The target is an acylphosphatase from Bacillota, an enzyme that hydrolyses acyl phosphates.

Target sequence: MNFFKKFQTKYPKNPISATTEPLPIGDEVRMHYRFTGLVQGVGFRVEMWRRAMNMKLTGWVKNNFDGSVDAELQGPRQRIEKLIQQMHEIPRIHIETMDCQEIPLQEESEFELLNY

Starting binder, a helical miniprotein of 83 residues: MTLEEIRKELFELDNKIEDFFTLRYMGGEYNEEGLEILDKLDSMTDEERERYLEEDLEKEQPELYKLYKKLEAEEEAAEKAAQ

The two are predicted to dock like this:
């Protein structure tokens, strides 16, 4: 299917006004996620990257060839959980399943958008 | 290029094009120009929206657009040859 037919343009509901509060502080964890559903062609990676930058999280996100999205997020657990909640609230994104697991911490300074 | 290689390249291009449009129209800083374009796109038919996006990419990222169209044509030809 042609990219221009499948790209979703519906305006996202951004929770920016609700996030002027201080960022949660806590011990760092690293989480691996795999998302399925309507998660490619909807701006998922950029939306996650933007929120990770705002919350000072590190890691990466990539589209898989099978249509799923993998991500790793490192930082205080409450920030990671807040980011994930915000991703579920974006109307054009539809997460059907989300597998997650805690993995070892890494030395890392950025959150990266990965291409396949 | 094999069909498999073409499809992998197209997948990577799809991801780059998705990122370009997401950053351009759905900016994290509430870009008012991008939001106005999103409202316009939301009011279009599917066919009008496809044409708008394609024309916008061709204008703003001509080398990326050319490569996408080249690989799209190569994929079509390779799929036909495999029938």
């Amino acid at each position: 299917m042609n990219f221009f037919k499948k790209f979703q343009t519906k305006y996202p509901k951004n929770p920016i006004s609700a996030t002027t509060e201080p960022l949660p502080i806590g011990d760092e964890v690293r989480m691996h996620y795999r998302f399925t559903g309507l998660v490619q062609g909807v701006g998922f990676r950029v939306e996650m990257w933007r929120r990770a930058m705002n919350m000072k999280l590190t890691g990466w996100v990539k589209n898989n060839f099978d249509g799923s999205v993998d991500a790793e997020l490192q930082g205080p657990r409450q920030r990671i959980e807040k980011l994930i909640q915000q991703m579920h609230e974006i109307p054009r994104i539809h997460i059907e399943t989300m597998d997650c697991q805690e993995i070892p911490l890494q030395e890392e300074s950025e959150f990266e958008l990965l291409n396949y | 290029m094999t069909l498999e290689e073409i499809r992998k390249e197209l997948f990577e291009l799809d991801n780059k094009i998705e990122d370009f449009f997401t950053l351009r129209y759905m900016g994290g800083e509430y870009n008012e120009e991008g939001l106005e374009i999103l409202d316009k796109l939301d009011s279009m038919t599917d066919e009008e929206r496809e044409r708008y996006l394609e024309e916008d990419l061709e204008k703003e990222q001509p080398e990326l657009y050319k490569l996408y169209k080249k690989l799209e044509a190569e994929e079509e030809a390779a799929e036909k040859a495999a029938q």

The site combines the target's aromatic N-terminal segment (F3, F4, F7, Y11), its G41–G43 loop and the following helix, and a patch around N63 and Y116. Both the structures and the binding outcomes here are computed, not measured. Each step modifies the working design, the best so far, and only improvements carry forward.

## Step 1: E18D and M26L

Binder E18 hydrogen-bonds to the target's G41–G43 backbone and pairs with its R45, while M26 touches target F7, T9, R50 and R92. The variant is the weaker predicted binder. D18 keeps only a contact with target F3, and L26 meets target Y11 and R50. Aspartate is probably too short to reach the loop.

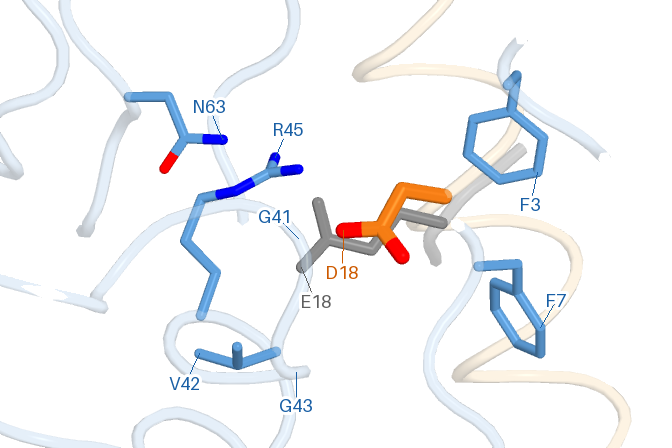
E18D, with the old side chain gray, the new one orange, and target residues including G41–G43 and R45 blue. The close-ups each come from a single predicted structure, whose polar contacts are dashed; some don't hold up in repeat predictions, and the text doesn't count them.

## Step 2: F11K and N15D

Binder F11 lies against target N63, N64, F65 and Y116, and N15 hydrogen-bonds to target N63. With these replacements, predicted affinity decreases. D15 preserves the asparagine's contacts, while K11 bonds to target Q40 but leaves N63 and N64. Lost aromatic packing may be responsible, though the new charges could also matter.

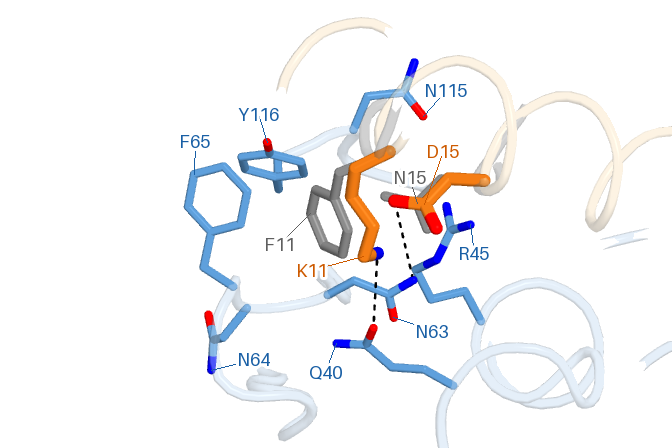
F11K and N15D near target Q40, N63 and F65.

## Step 3: F21I and E50R

Binder F21 nestles among target F3, F4 and F7, and E50 rests on target F4 and K5. The pair seems not to matter for predicted binding and is not kept. I21 loses target F4, while binder R50 hydrogen-bonds to that residue's backbone, perhaps compensating.

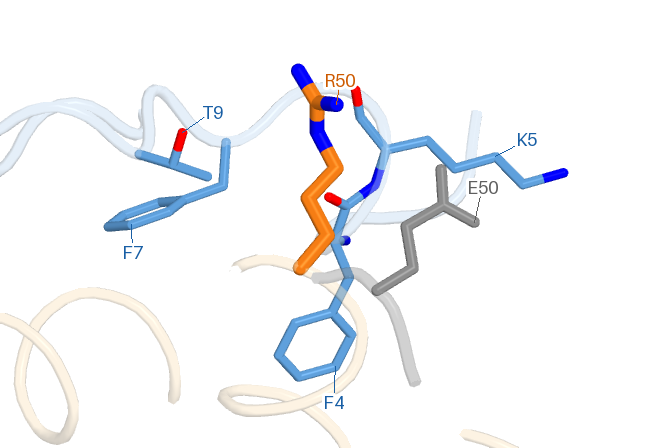
E50R near target F4 and K5.

## Step 4: F11D and Y30F

Binder F11 covers the target's N63–F65 patch, and Y30 touches target I16. This variant is predicted to bind far more weakly, with no reliable placement on the target. A small charged group plausibly cannot substitute for the ring at 11, although Y30F may contribute.

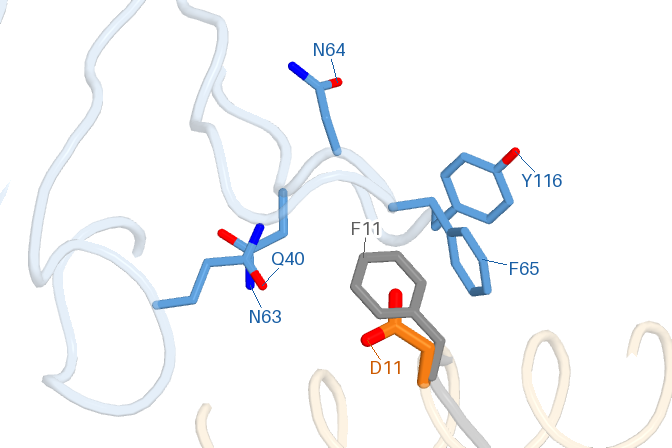
F11D laid onto the earlier pose, near target N63, N64 and F65.

## Step 5: E18W and D19A

Binder E18 grips the target's glycine loop, and both it and D19 form salt bridges with target R45. After the replacements, computed affinity falls sharply, and the bound arrangement is uncertain. Neither new residue can balance the arginine's charge, and tryptophan probably cannot reproduce the loop hydrogen bonds.

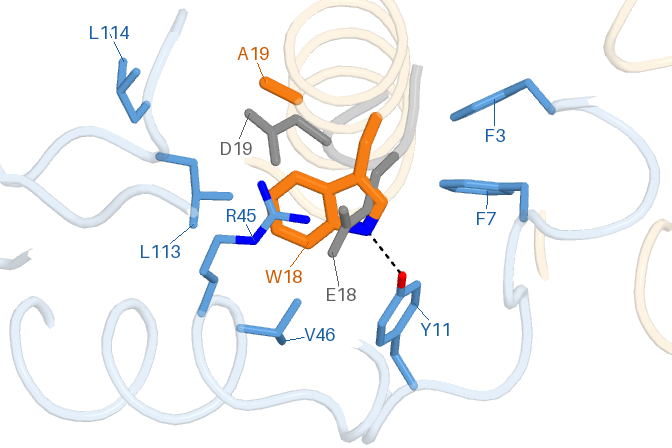
E18W and D19A with target F3, F7, R45 and V46.

## Step 6: Y25L and M26L

Binder Y25 has no consistent target contact, while M26 leans on target F7, T9 and R92. The pair seems to help predicted binding and enters the working design. L26 retains only its backbone hydrogen bond to target R50, and L25 has no regular partner. Elsewhere, binder E18 gains a bond to target N63, but the local contacts do not explain the improvement. The result suggests E18D was the liability in step 1.

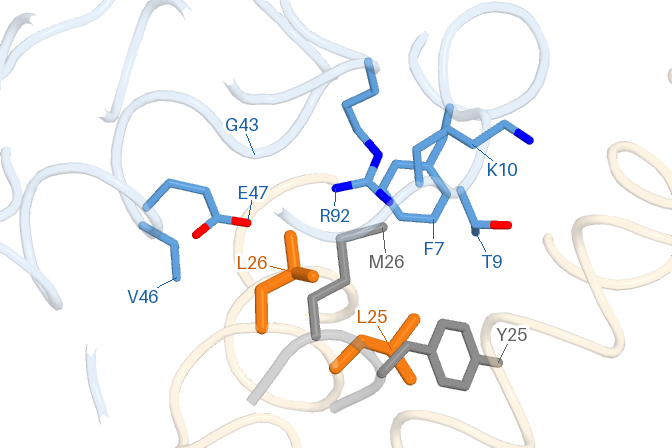
M26L and Y25L near target F7, T9 and R92.

## Step 7: I17M and D19V

Binder I17 touches target F3 and F4, while D19 pairs with target R45 and touches Y116. The variant is the stronger predicted binder and becomes the working design. M17 keeps the same partners, and V19 settles against target V46, L113 and Y116. That largely hydrophobic packing may outweigh the lost salt bridge, though neither replacement is tested alone.

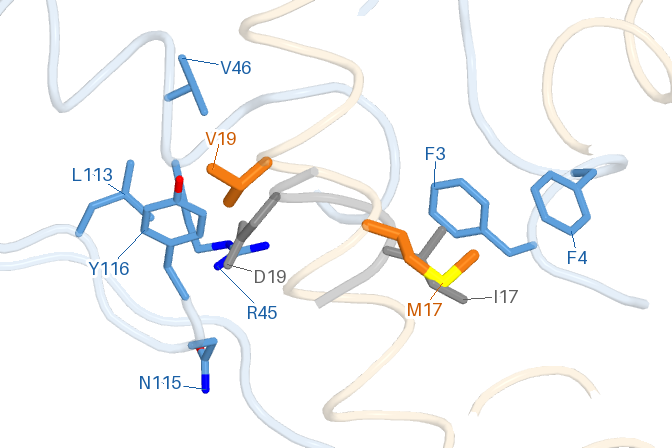
D19V and I17M near target F3, F4, V46 and L113.

## Step 8: M17W and L41F

Binder M17 sits against target F3 and F4, and L41 against target T9. With both enlarged, predicted affinity drops steeply. No dependable complex emerges, so crowding by the rings is only a guess.

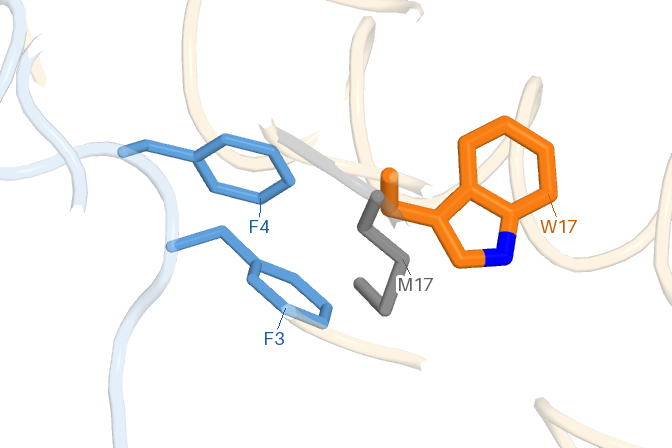
M17W beside target F3 and F4.

## Step 9: E29V and Y30F

Binder E29 touches target I16 and S17 and bonds to the backbone of target A18, which Y30 grazes. The pair seems to hurt predicted binding. V29 merely brushes target R50, and F30 finds no lasting partner. The lost hydrogen bond may matter, as may a lost salt bridge between binder D14 and target K6.

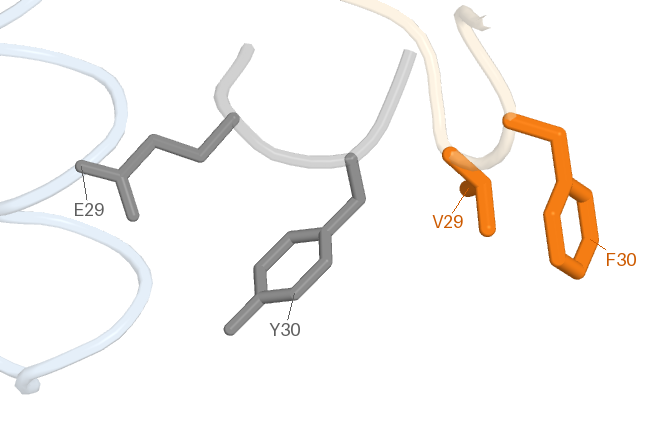
E29V and Y30F, with the old binder laid onto the new pose and no target residue close enough to draw.

## Step 10: K16N and G28W

Binder K16 lies on target Y116, while G28 skims target Y11 and R50. The variant is a much weaker predicted binder and cannot be placed with confidence. Tryptophan may not fit where glycine does, and asparagine may sacrifice lysine's packing.

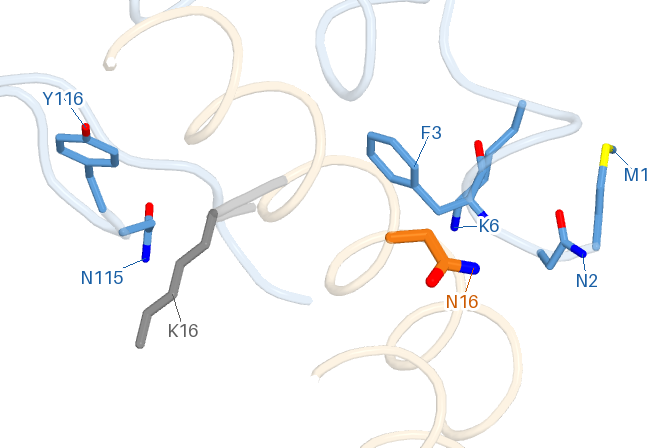
K16N laid onto the earlier pose, near target N115 and Y116.

## Step 11: N15M and L26F

Binder N15 hydrogen-bonds to target N63 and R45, and L26 touches target Y11, R50 and R92. These replacements lower modelled affinity greatly. F26 keeps its partners and adds target T9, whereas M15 packs without hydrogen bonds. Binder E18 also loses its bond to target N63, so a disrupted polar network is a likely cause.

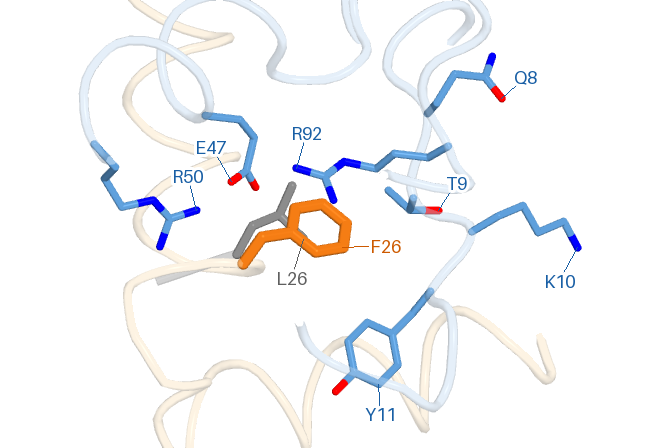
L26F near target T9, Y11, R50 and R92.

## Step 12: E29S and L35Q

Binder E29 contacts target I16–A18, and L35 touches target Y11. The pair appears to help predicted binding and joins the working design. Both new residues meet target K13, with Q35 hydrogen-bonding to its backbone, and binder T22 gains a bond to target Y11. Neutral polar groups plausibly suit this loop, though their separate effects are unknown.

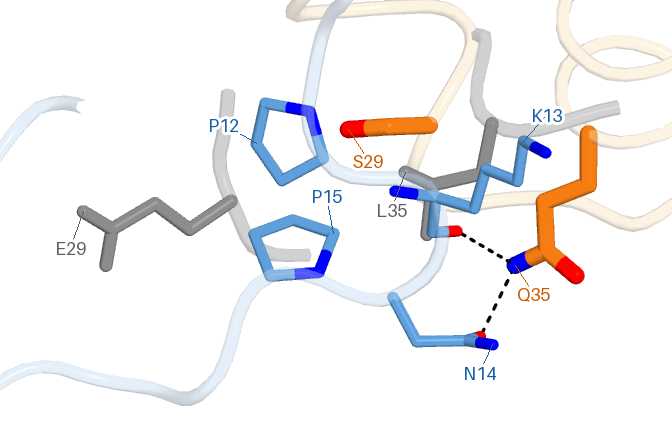
E29S and L35Q near target P12–P15, with the old binder laid onto the new pose.

## Step 13: F21Y and D39R

Binder F21 contacts target F3, F4 and F7, and D39 forms a salt bridge with target K13. This variant is expected to be the weaker binder. Y21 loses target F4, R39 has no stable contact, and binder Q35 loses its backbone bond. Arginine near lysine may be repelled, and a hydroxyl may suit the phenylalanine cluster poorly.

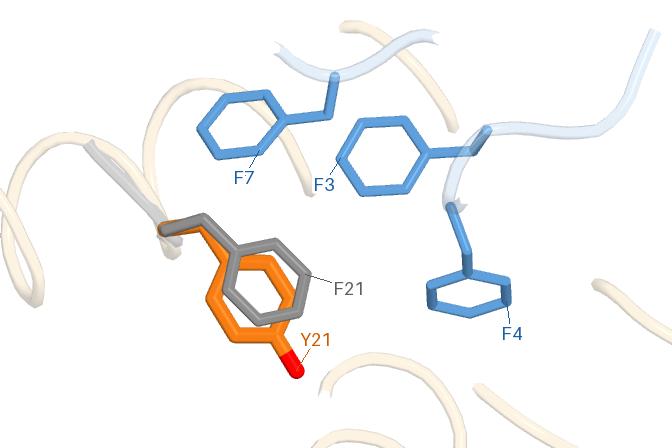
F21Y among target F3, F4 and F7.

## Step 14: E18R and L53F

Binder E18 bonds to the target's glycine loop, R45 and N63, while L53 touches target F4 and T9. Predicted affinity decreases drastically, leaving no trustworthy pose. Charge reversal probably conflicts with the loop's backbone amides and the target arginine, although L53F could add harm.

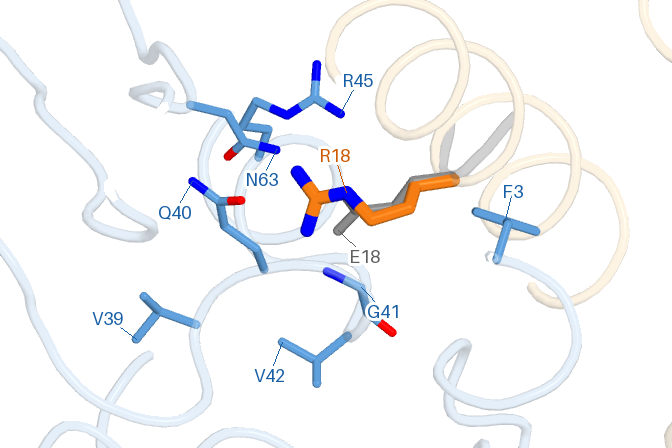
E18R laid onto the earlier pose, near target G41, V42 and R45.

## Step 15: N15R and E50R

Binder N15 sits among target R45, N63 and N115, and E50 touches target F4 and K5. The pair seems to hurt predicted binding severely, and the contacts cannot be assigned reliably. Since E50R appears tolerated in step 3, suspicion falls on R15, a bulky cation beside target R45.

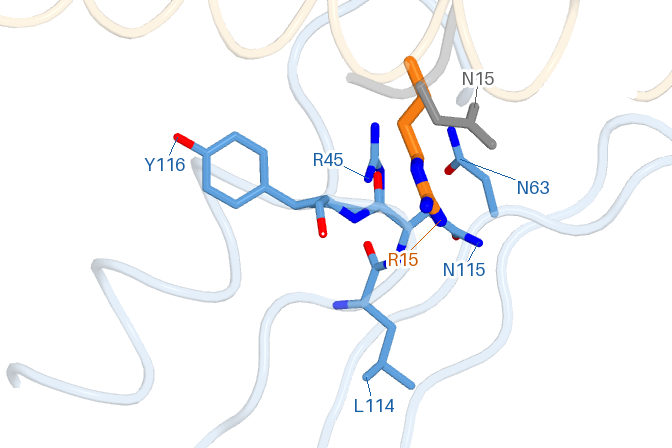
N15R laid onto the earlier pose, near target R45, N63 and N115.

## Step 16: V19P and L26M

Binder V19 contacts target V46, L113 and Y116, while L26 now meets target Y11, P12, E47 and R50. The variant is by far the weaker predicted binder. P19 touches target R45 and Y116, and M26 keeps only target Y11. Proline may distort the helix, consistent with neighbouring E18 losing contacts, but reduced packing at 26 could contribute.

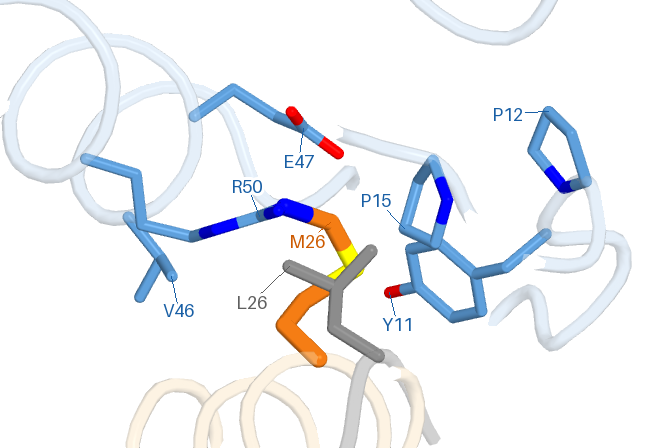
L26M near target Y11, P12, E47 and R50.

## Step 17: Q35D and E50K

Binder Q35 bonds to the backbone of target K13, and E50 rests on target F4 and K5. With these replacements, computed affinity falls a long way. D35 still touches target K13 but loses the bond, and K50 loses target K5. Because a positive charge at 50 appears tolerated in step 3, the shorter, acidic D35 is the likelier cause.

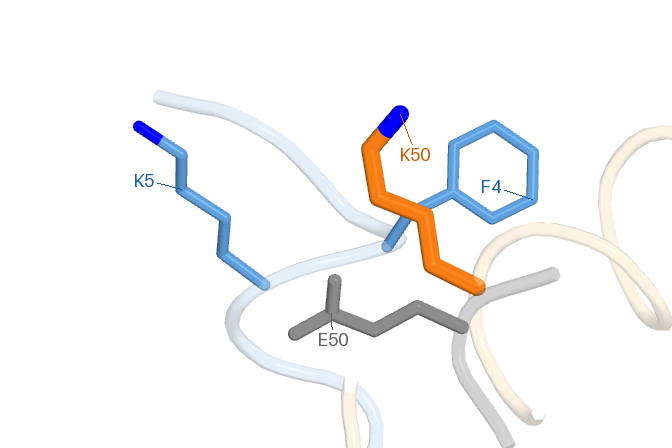
E50K beside target F4 and K5.

## What the target wants

The best design comes from step 12. It carries I17M, D19V, Y25L, M26L, E29S and L35Q, has a confidently modelled interface, and is predicted to bind far better than the start.

Final sequence: MTLEEIRKELFELDNKMEVFFTLRLLGGSYNEEGQEILDKLDSMTDEERERYLEEDLEKEQPELYKLYKKLEAEEEAAEKAAQ

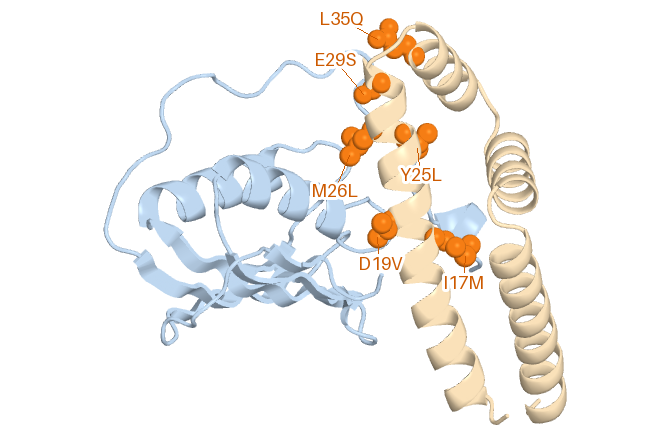
The final complex, with the target pale blue, the binder pale orange, and side chains that differ from the start as orange spheres.

The predictions favor a polar core on the binder's first helix: glutamate at 18 for the target's glycine loop and R45, and asparagine at 15 for target N63. Around it they favor hydrophobic packing, with phenylalanine at 11 on target N63–F65, methionine at 17 and phenylalanine at 21 against the N-terminal phenylalanines, valine at 19 by target V46, and leucines at 25 and 26 by target Y11. Near target K13, they favor serine at 29, glutamine at 35 and aspartate at 39.

They disfavor shortening E18 or removing its negative charge, placing a charge at 11, long side chains at 15, proline at 19, and tryptophan at 17 or 28. Because all replacements come in pairs, each single-position preference remains an inference.